# Designing a minibinder for an MpsC domain protein

The starting design is a 66-residue minibinder whose two helices, joined by a loop, lie across a sheet of its target, a Na+-translocating membrane potential-generating system MpsC domain-containing protein from Thermoleophilia. Every structure and binding effect here is computed, not measured.

Target: MAAMPERTTSDPHGALRAAVSTAIVQAMAKLYGRGPTKAKTYFNDEYVFTVLEGGLTPNEERLVEAGEERLVRQYRLRFQEVVAGELTSAVEQVTGRKVLTYHSQLLFHPSRLFEIFLLDGPPGA

Starting design: SEEEEEEEEEEEKLLEFIIDILSKIAEVIEKWDDDDDDDFEEVNKKLNYLIKMLIKLLILRNKKNR

Predicted complex (target, then binder):
């Protein structure tokens, strides 16, 4: 049996990316009553984006099944604008940076939600 | 009114550009996760370019929504 490499980590950004994903999933679950089932966060300099799957509510799923993807996309766009402060505050608490710009975008084929933040500097710096 | 219809058309076009950019970002990320290991620098350059385009569009959208 081959020896397993010992798990080591020297990537402090990995823990921070996971913390951002967790904060966003928890905020989404609170806001929608149902949280995403998968989340992955990426850092690129001062830009942070999280890709989420599995977070549509049952009524949104029924609308998508009926061909109303445009309606669901518009609803998510408007609702996320209304509650933007909850998402930006969660990211600010975890990263210690201010969020200068925020956008939430639902995409389909497949269904994914992008949470996009521009920070006032790189996270973890 | 005609002015309101024009603003809605501009907003829809802007969102279409944002969605298109995000779809391209998703393709880059999915290709990277599929263990395409031939050039991290080239993948990072494409991702940086797409993100910068996206941010310009988001800033433009925020100005219109003030």
């Amino acid at each position: 049996m081959a020896a397993m490499p010992e798990r080591t980590t020297s990537d402090p950004h990995g823990a921070l990316r996971a913390a951002v994903s967790t904060a966003i999933v928890q905020a989404m679950a609170k806001l929608y009553g149902r949280g995403p089932t998968k989340a992955k966060t990426y850092f690129n300099d001062e830009y942070v984006f999280t890709v989420l799957e599995g977070g549509l509510t049952p009524n949104e799923e029924r609308l998508v099944e009926a061909g109303e993807e445009r309606l669901v996309r518009q609803y998510r766009l408007r609702f996320q604008e209304v509650v933007a402060g909850e998402l930006t505050s969660a990211v600010e608490q975890v990263t210690g940076r201010k969020v200068l710009t925020y956008h939430s975008q639902l995409l389909f084929h497949p269904s994914r939600l992008f949470e996009i933040f521009l920070l006032d500097g790189p996270p973890g710096a | 009114s005609e002015e309101e219809e024009e603003e809605e058309e501009e907003e829809e076009k802007l969102l279409e550009f944002i969605i298109d950019i995000l779809s391209k970002i998703a393709e880059v990320i999915e290709k990277w996760d599929d263990d395409d290991d031939d050039d991290f620098e080239e993948v990072n350059k494409k991702l940086n370019y797409l993100i910068k385009m996206l941010i310009k569009l988001l800033i433009l959208r925020n100005k219109k929504n003030r």

## 1. L22I+N62D

The binder's Leu22, in helix 1, rests against the target's Gln105, Leu107, Phe114 and Ile116. Asn62, in helix 2, grazes target Thr101. Does L22I+N62D reduce predicted affinity?

Yes, it seems to decrease. The binder cannot be placed reliably, so the new contacts are unknown. Isoleucine's branching near the backbone may fit this largely hydrophobic patch poorly.

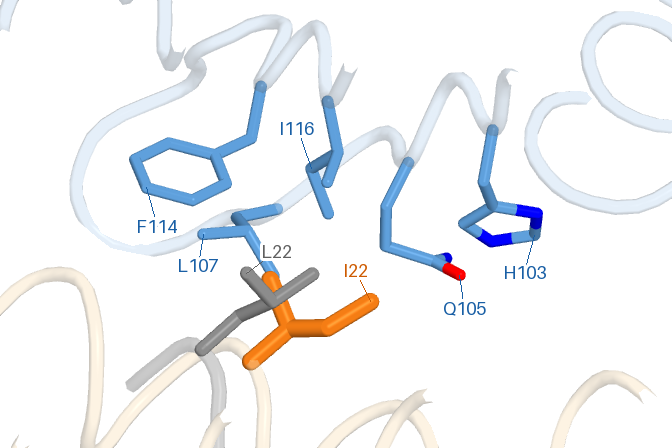
L22I near target Gln105, Leu107, Phe114 and Ile116, with the old side chain gray, the new one orange and target residues blue. Throughout, dashed lines are the polar contacts of just the one model drawn; the text follows the consensus of the predictions, so the two can differ.

## 2. L22D+N62R

The same leucine and asparagine now become charged. Is modelled binding worse or better with L22D+N62R?

Far worse, most likely. Again no dependable pose emerges. Burying aspartate among hydrophobic side chains is probably costly, though Arg62 may contribute.

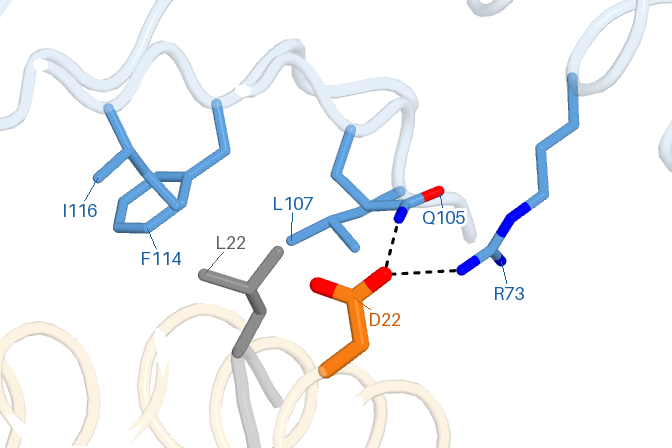
L22D near target Leu107, Phe114 and Ile116.

## 3. I19K+R61Y

The binder's Ile19 touches target Arg73 and Gln105. Arg61 forms a salt bridge with target Glu81 and leans on His103. Briefly: I19K+R61Y and predicted binding?

It is greatly impaired, and the pose is uncertain. Lysine may repel Arg73, and tyrosine cannot form the salt bridge.

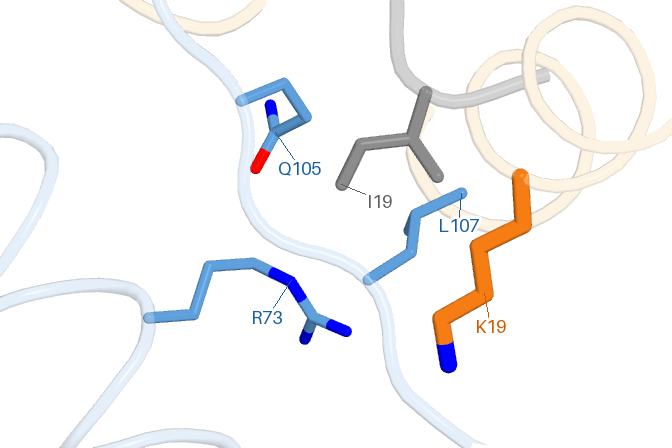
I19K near target Arg73, Gln105 and Leu107.

## 4. E30M+D39N

The binder's Glu30, in helix 1, pairs with target Arg112, while Asp39 has no steady contact. What is the call on E30M+D39N: keep, cut or indifferent?

Keep; predicted binding improves greatly, making this the best design so far. Met30 nestles among the target's Lys38, Lys40, Val51, Glu53 and Arg112, whose carbon-rich stems probably suit a flexible nonpolar chain. Binder Glu27 takes over the Arg112 bridge, and Asp34 gains one with target Arg17. Asn39 makes no steady contact, but its share is not isolated.

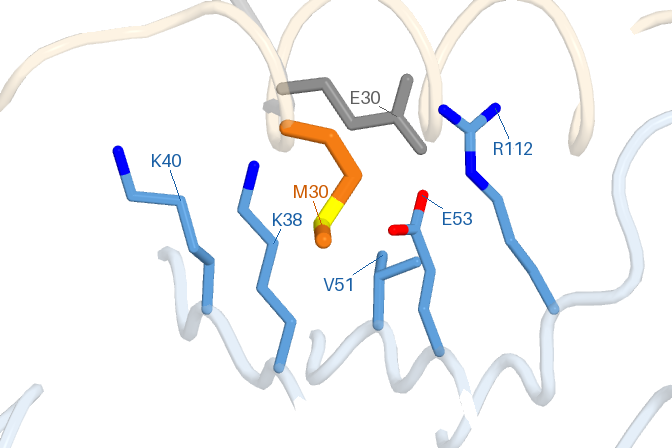
E30M among target Lys38, Lys40, Val51, Glu53 and Arg112, with the old binder laid onto the new pose.

## 5. D34K+L47A

The binder's loop residue Asp34 pairs with target Arg17, and Leu47 in helix 2 touches target Tyr42. Will D34K+L47A let the modelled binder engage more strongly?

No, less strongly. Lys34 lies against target Arg7 instead, and Ala47 has no steady contact. Charge reversal and lost packing could both matter.

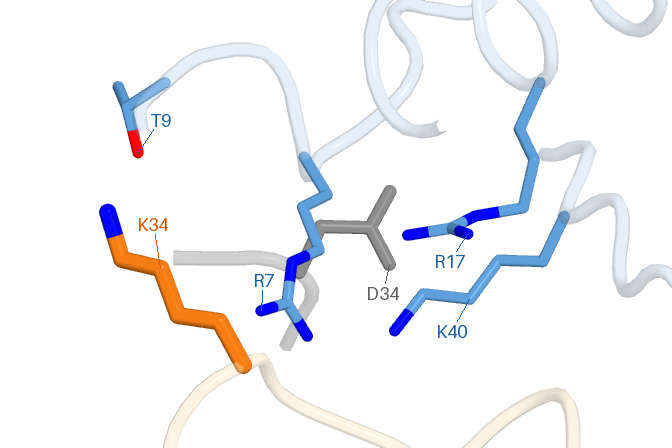
D34K near target Arg7, Arg17 and Lys40.

## 6. L47I+I55Y

The binder's Leu47 and Ile55 touch target Tyr42 and Tyr47, respectively. Does L47I+I55Y reduce predicted affinity?

Yes, it seems to fall. Both new residues keep those partners, but binder Ile51 leaves Tyr42 and Asp34 loses its bridge. The altered shapes may unsettle their neighbours.

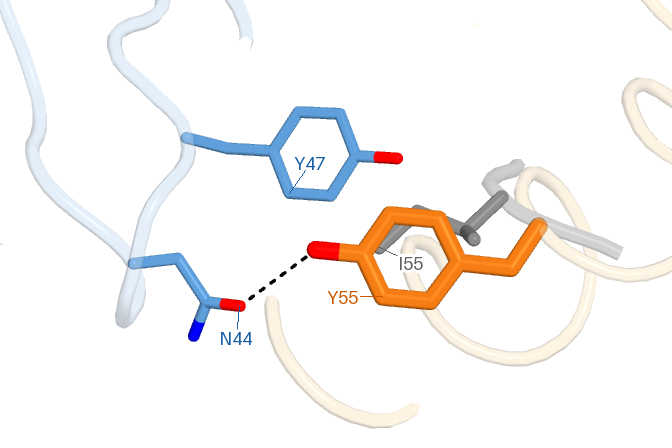
I55Y near target Asn44 and Tyr47.

## 7. E12W+A26M

In helix 1, Glu12 now only grazes target Arg70, and Ala26 sits against target Val51 and Phe114. Is modelled binding worse or better with E12W+A26M?

Much worse, most likely. Trp12 also just brushes Arg70, while Met26 reaches target Leu107, Pro110, Arg112 and Phe114. The pose shifts and binder Glu27 loses its bridge, suggesting too little room for methionine.

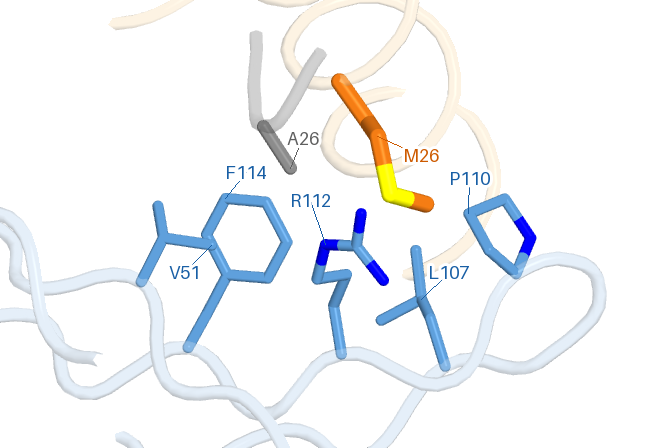
A26M near target Val51, Leu107, Pro110, Arg112 and Phe114.

## 8. E12K+W32A

Binder Glu12 brushes target Arg70. The loop's Trp32 lies against target Arg17 and Tyr42, with a backbone hydrogen bond to Lys40. Briefly: E12K+W32A and predicted binding?

It is impaired. Lys12 finds no steady partner, Ala32 scarcely reaches Lys40, and binder Asp34 loses its bridge. The large tryptophan ring probably steadies the loop.

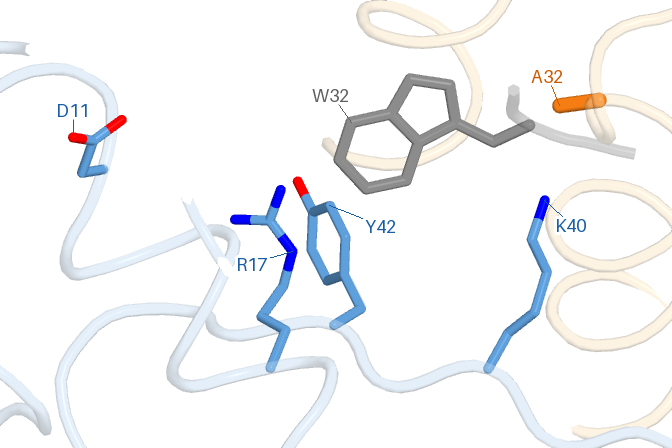
W32A near target Arg17, Lys40 and Tyr42.

## 9. M30Q+I55M

Binder Met30 fills the site around target Val51, and Ile55 touches target Tyr47. Keep, cut or indifferent on M30Q+I55M?

Cut; predicted binding worsens sharply. Met55 retains Tyr47, but Gln30 only skims target Arg112 and the pose shifts. Glutamine is about methionine's length, so its polarity is the likelier problem.

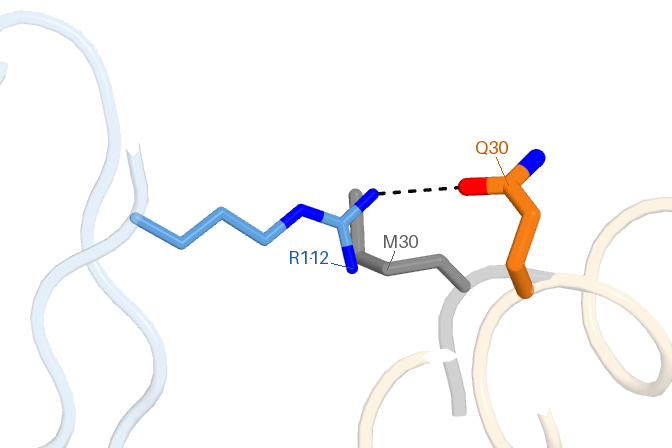
M30Q near target Arg112, with the old binder laid onto the new pose.

## 10. I29F+D34L

Binder Ile29 touches target Lys40, Tyr42 and Val51, while Asp34 pairs with target Arg17. Will I29F+D34L let the modelled binder engage more strongly?

No, far less strongly. Phe29 adds target Phe49, but binder Trp32 loses Tyr42 and its hydrogen bond, and Leu34 cannot form a salt bridge. The new ring may crowd the loop.

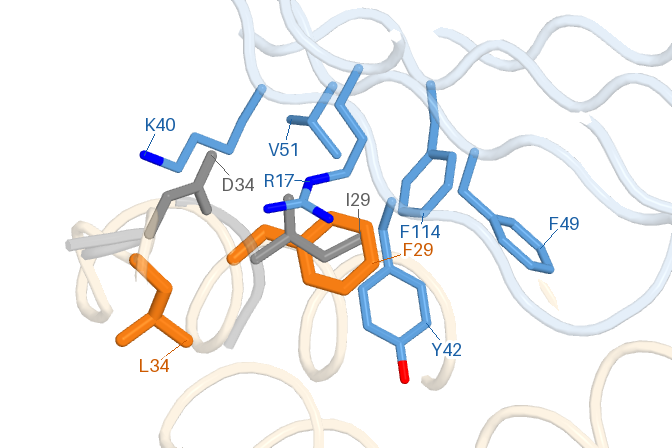
I29F and D34L near target Arg17, Lys40, Tyr42, Phe49 and Val51.

## 11. D34E+N48R

Binder Asp34 pairs with target Arg17, and Asn48 in helix 2 hydrogen-bonds to target Asn44. Does D34E+N48R reduce predicted affinity?

No, it seems to increase, and this becomes the best design so far. Glu34 keeps the bridge despite approaching the target's like-charged Asp11, while Arg48 has no steady partner. These contacts do not explain the gain.

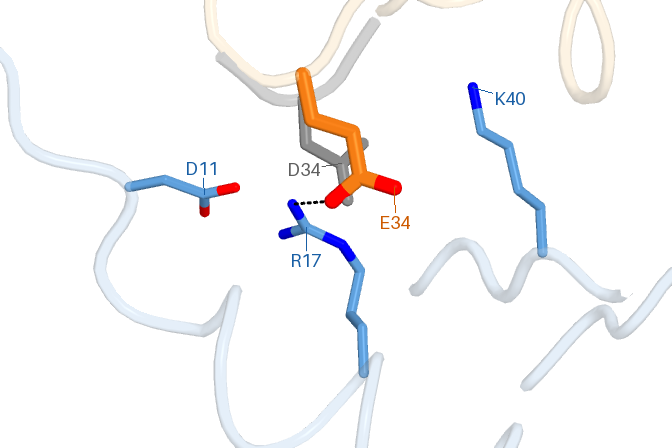
D34E near target Asp11, Arg17 and Lys40.

## 12. I29L+E34D

Binder Ile29 touches target Lys40, Tyr42 and Val51, and Glu34 bridges to target Arg17. Is modelled binding worse or better with I29L+E34D?

Most likely neither, so the best design so far stands. Leu29 keeps Tyr42, and Asp34 only brushes Arg17 and Lys40. New backbone hydrogen bonds, from Leu29 to Lys40 and from binder Met30 to target Lys38, may offset the lost bridge.

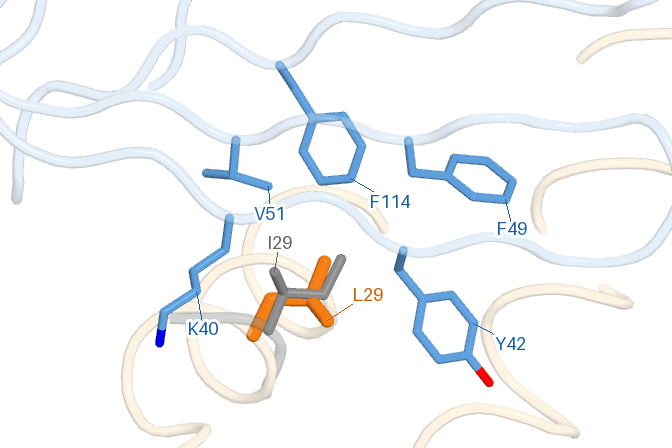
I29L near target Lys40, Tyr42 and Val51.

## 13. I19A+N65L

Binder Ile19 now touches target Gln105, while Asn65, near the end of helix 2, has no steady contact. Briefly: I19A+N65L and predicted binding?

It improves, and both substitutions join the best design so far. Ala19 only skims Gln105 and Leu107, and Leu65 has no steady partner. However, binder Glu12 gains a bridge to target Arg73, and Leu15 a backbone hydrogen bond to Gln105. The smaller side chain may let helix 1 settle closer.

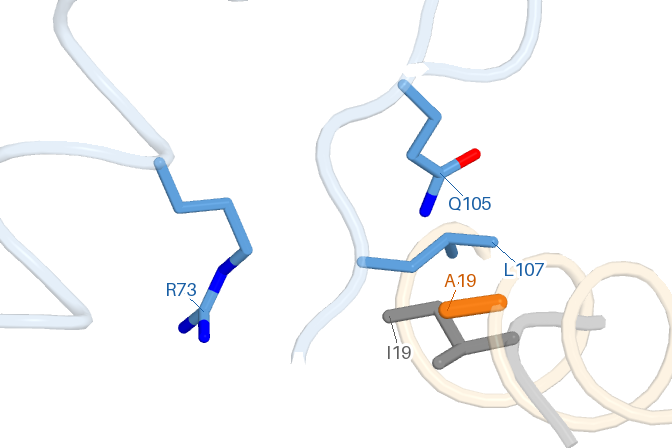
I19A near target Arg73, Gln105 and Leu107.

## 14. I29L+L58M

Binder Ile29 touches target Tyr42 and Val51, while Leu58 in helix 2 meets target His103 and Ile116. Keep, cut or indifferent on I29L+L58M?

Cut; predicted binding worsens. Leu29 keeps its partners and adds a backbone hydrogen bond to target Lys40. Met58 loses His103, and binder Arg61 loses its bridge. Since I29L appeared in a neutral design, suspicion leans toward L58M.

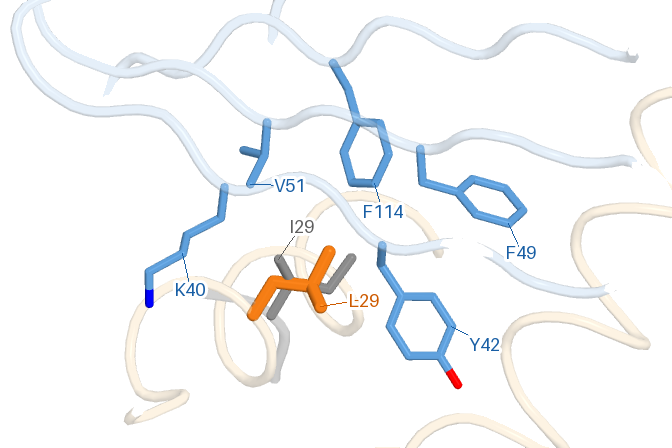
I29L near target Lys40, Tyr42, Phe49 and Val51.

## 15. L15F+L47Y

Binder Leu15 has a backbone hydrogen bond to target Gln105, and Leu47 touches target Tyr42. Will L15F+L47Y let the modelled binder engage more strongly?

No, much less strongly. Phe15 presses against target Arg73 and Gln105 without the hydrogen bond, Tyr47 of the binder has no steady contact, and the pose shifts. Either ring may be too bulky.

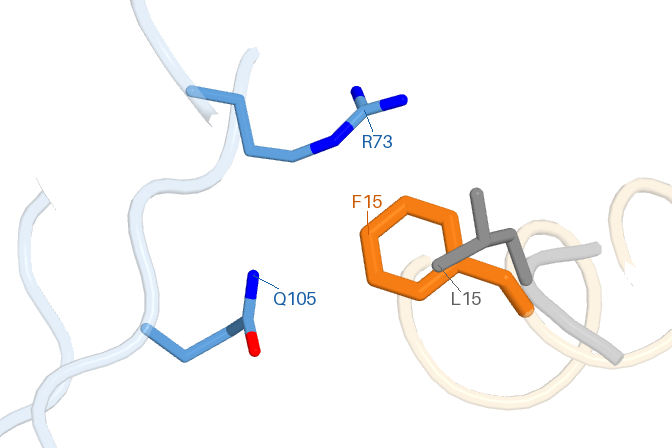
L15F near target Arg73 and Gln105, with the old binder laid onto the new pose.

## 16. M30D+F40Y

Binder Met30 occupies its site around target Val51, while Phe40 in helix 2 has no steady contact. Does M30D+F40Y reduce predicted affinity?

Yes, it seems to drop steeply. Asp30 bridges to target Arg112 and gains a backbone hydrogen bond to Lys40, but sits near the like-charged Glu53, and binder Glu27 loses its bridge. Binder Tyr40 touches target Tyr42 and hydrogen-bonds to the Phe43 backbone. These gains apparently cannot replace methionine's packing.

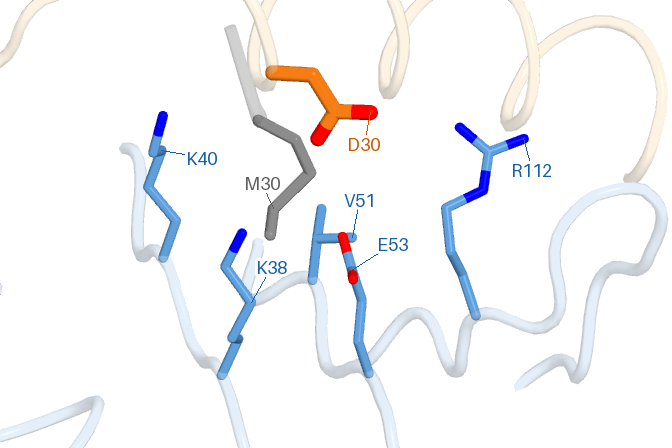
M30D among target Lys38, Lys40, Val51, Glu53 and Arg112.

## 17. K52Q+L58M

Binder Lys52 has no steady contact, and Leu58 meets target His103 and Ile116. Is modelled binding worse or better with K52Q+L58M?

Worse, most likely. Gln52 finds no partner, and Met58 again keeps only Ile116. Binder Glu12 loses its bridge and Leu15 its hydrogen bond. The recurrence suggests that leucine fits position 58 better.

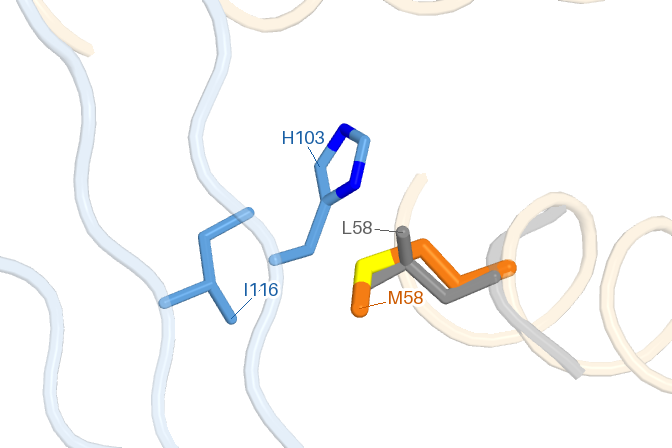
L58M near target His103 and Ile116.

## What this target wants

Design 13 is the best overall, carrying E30M+D39N, D34E+N48R and I19A+N65L. It is predicted to bind far better than the start, with a confidently modelled interface.

Final design: SEEEEEEEEEEEKLLEFIADILSKIAEVIMKWDEDDDDNFEEVNKKLRYLIKMLIKLLILRNKKLR

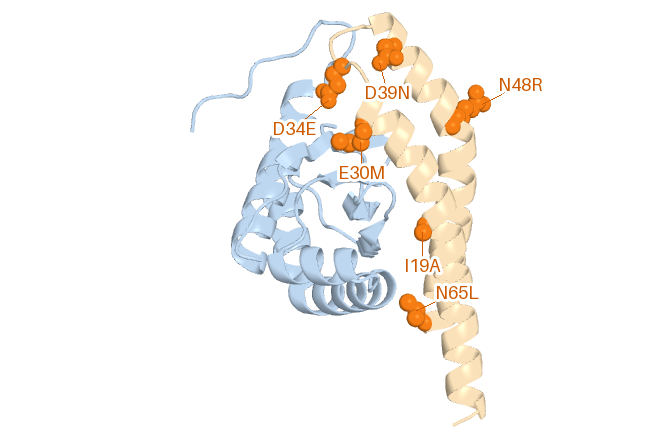
The final complex, with the target pale blue, the binder pale orange and side chains that differ from the start as orange spheres.

Because substitutions came in pairs, preferences at single positions are inferences. The predictions favor a nonpolar face against the target's sheet: binder Leu22 on Leu107 and Phe114, Met30 around Val51, and Leu58 on His103 and Ile116. Target Tyr42 gathers the binder's Trp32, Leu47, Ile51 and an aliphatic residue at 29. Small alanines suit binder positions 19 and 26.

Around this core, the predictions favor complementary charges: binder Glu12, Glu27 and Glu34 opposite target Arg73, Arg112 and Arg17, and binder Arg61 opposite target Glu81. They disfavor polar residues at binder positions 22 and 30, lysine at 19 or 34, extra bulk at 15, 26, 29 or 47, methionine at 58, and trimming Trp32 to alanine.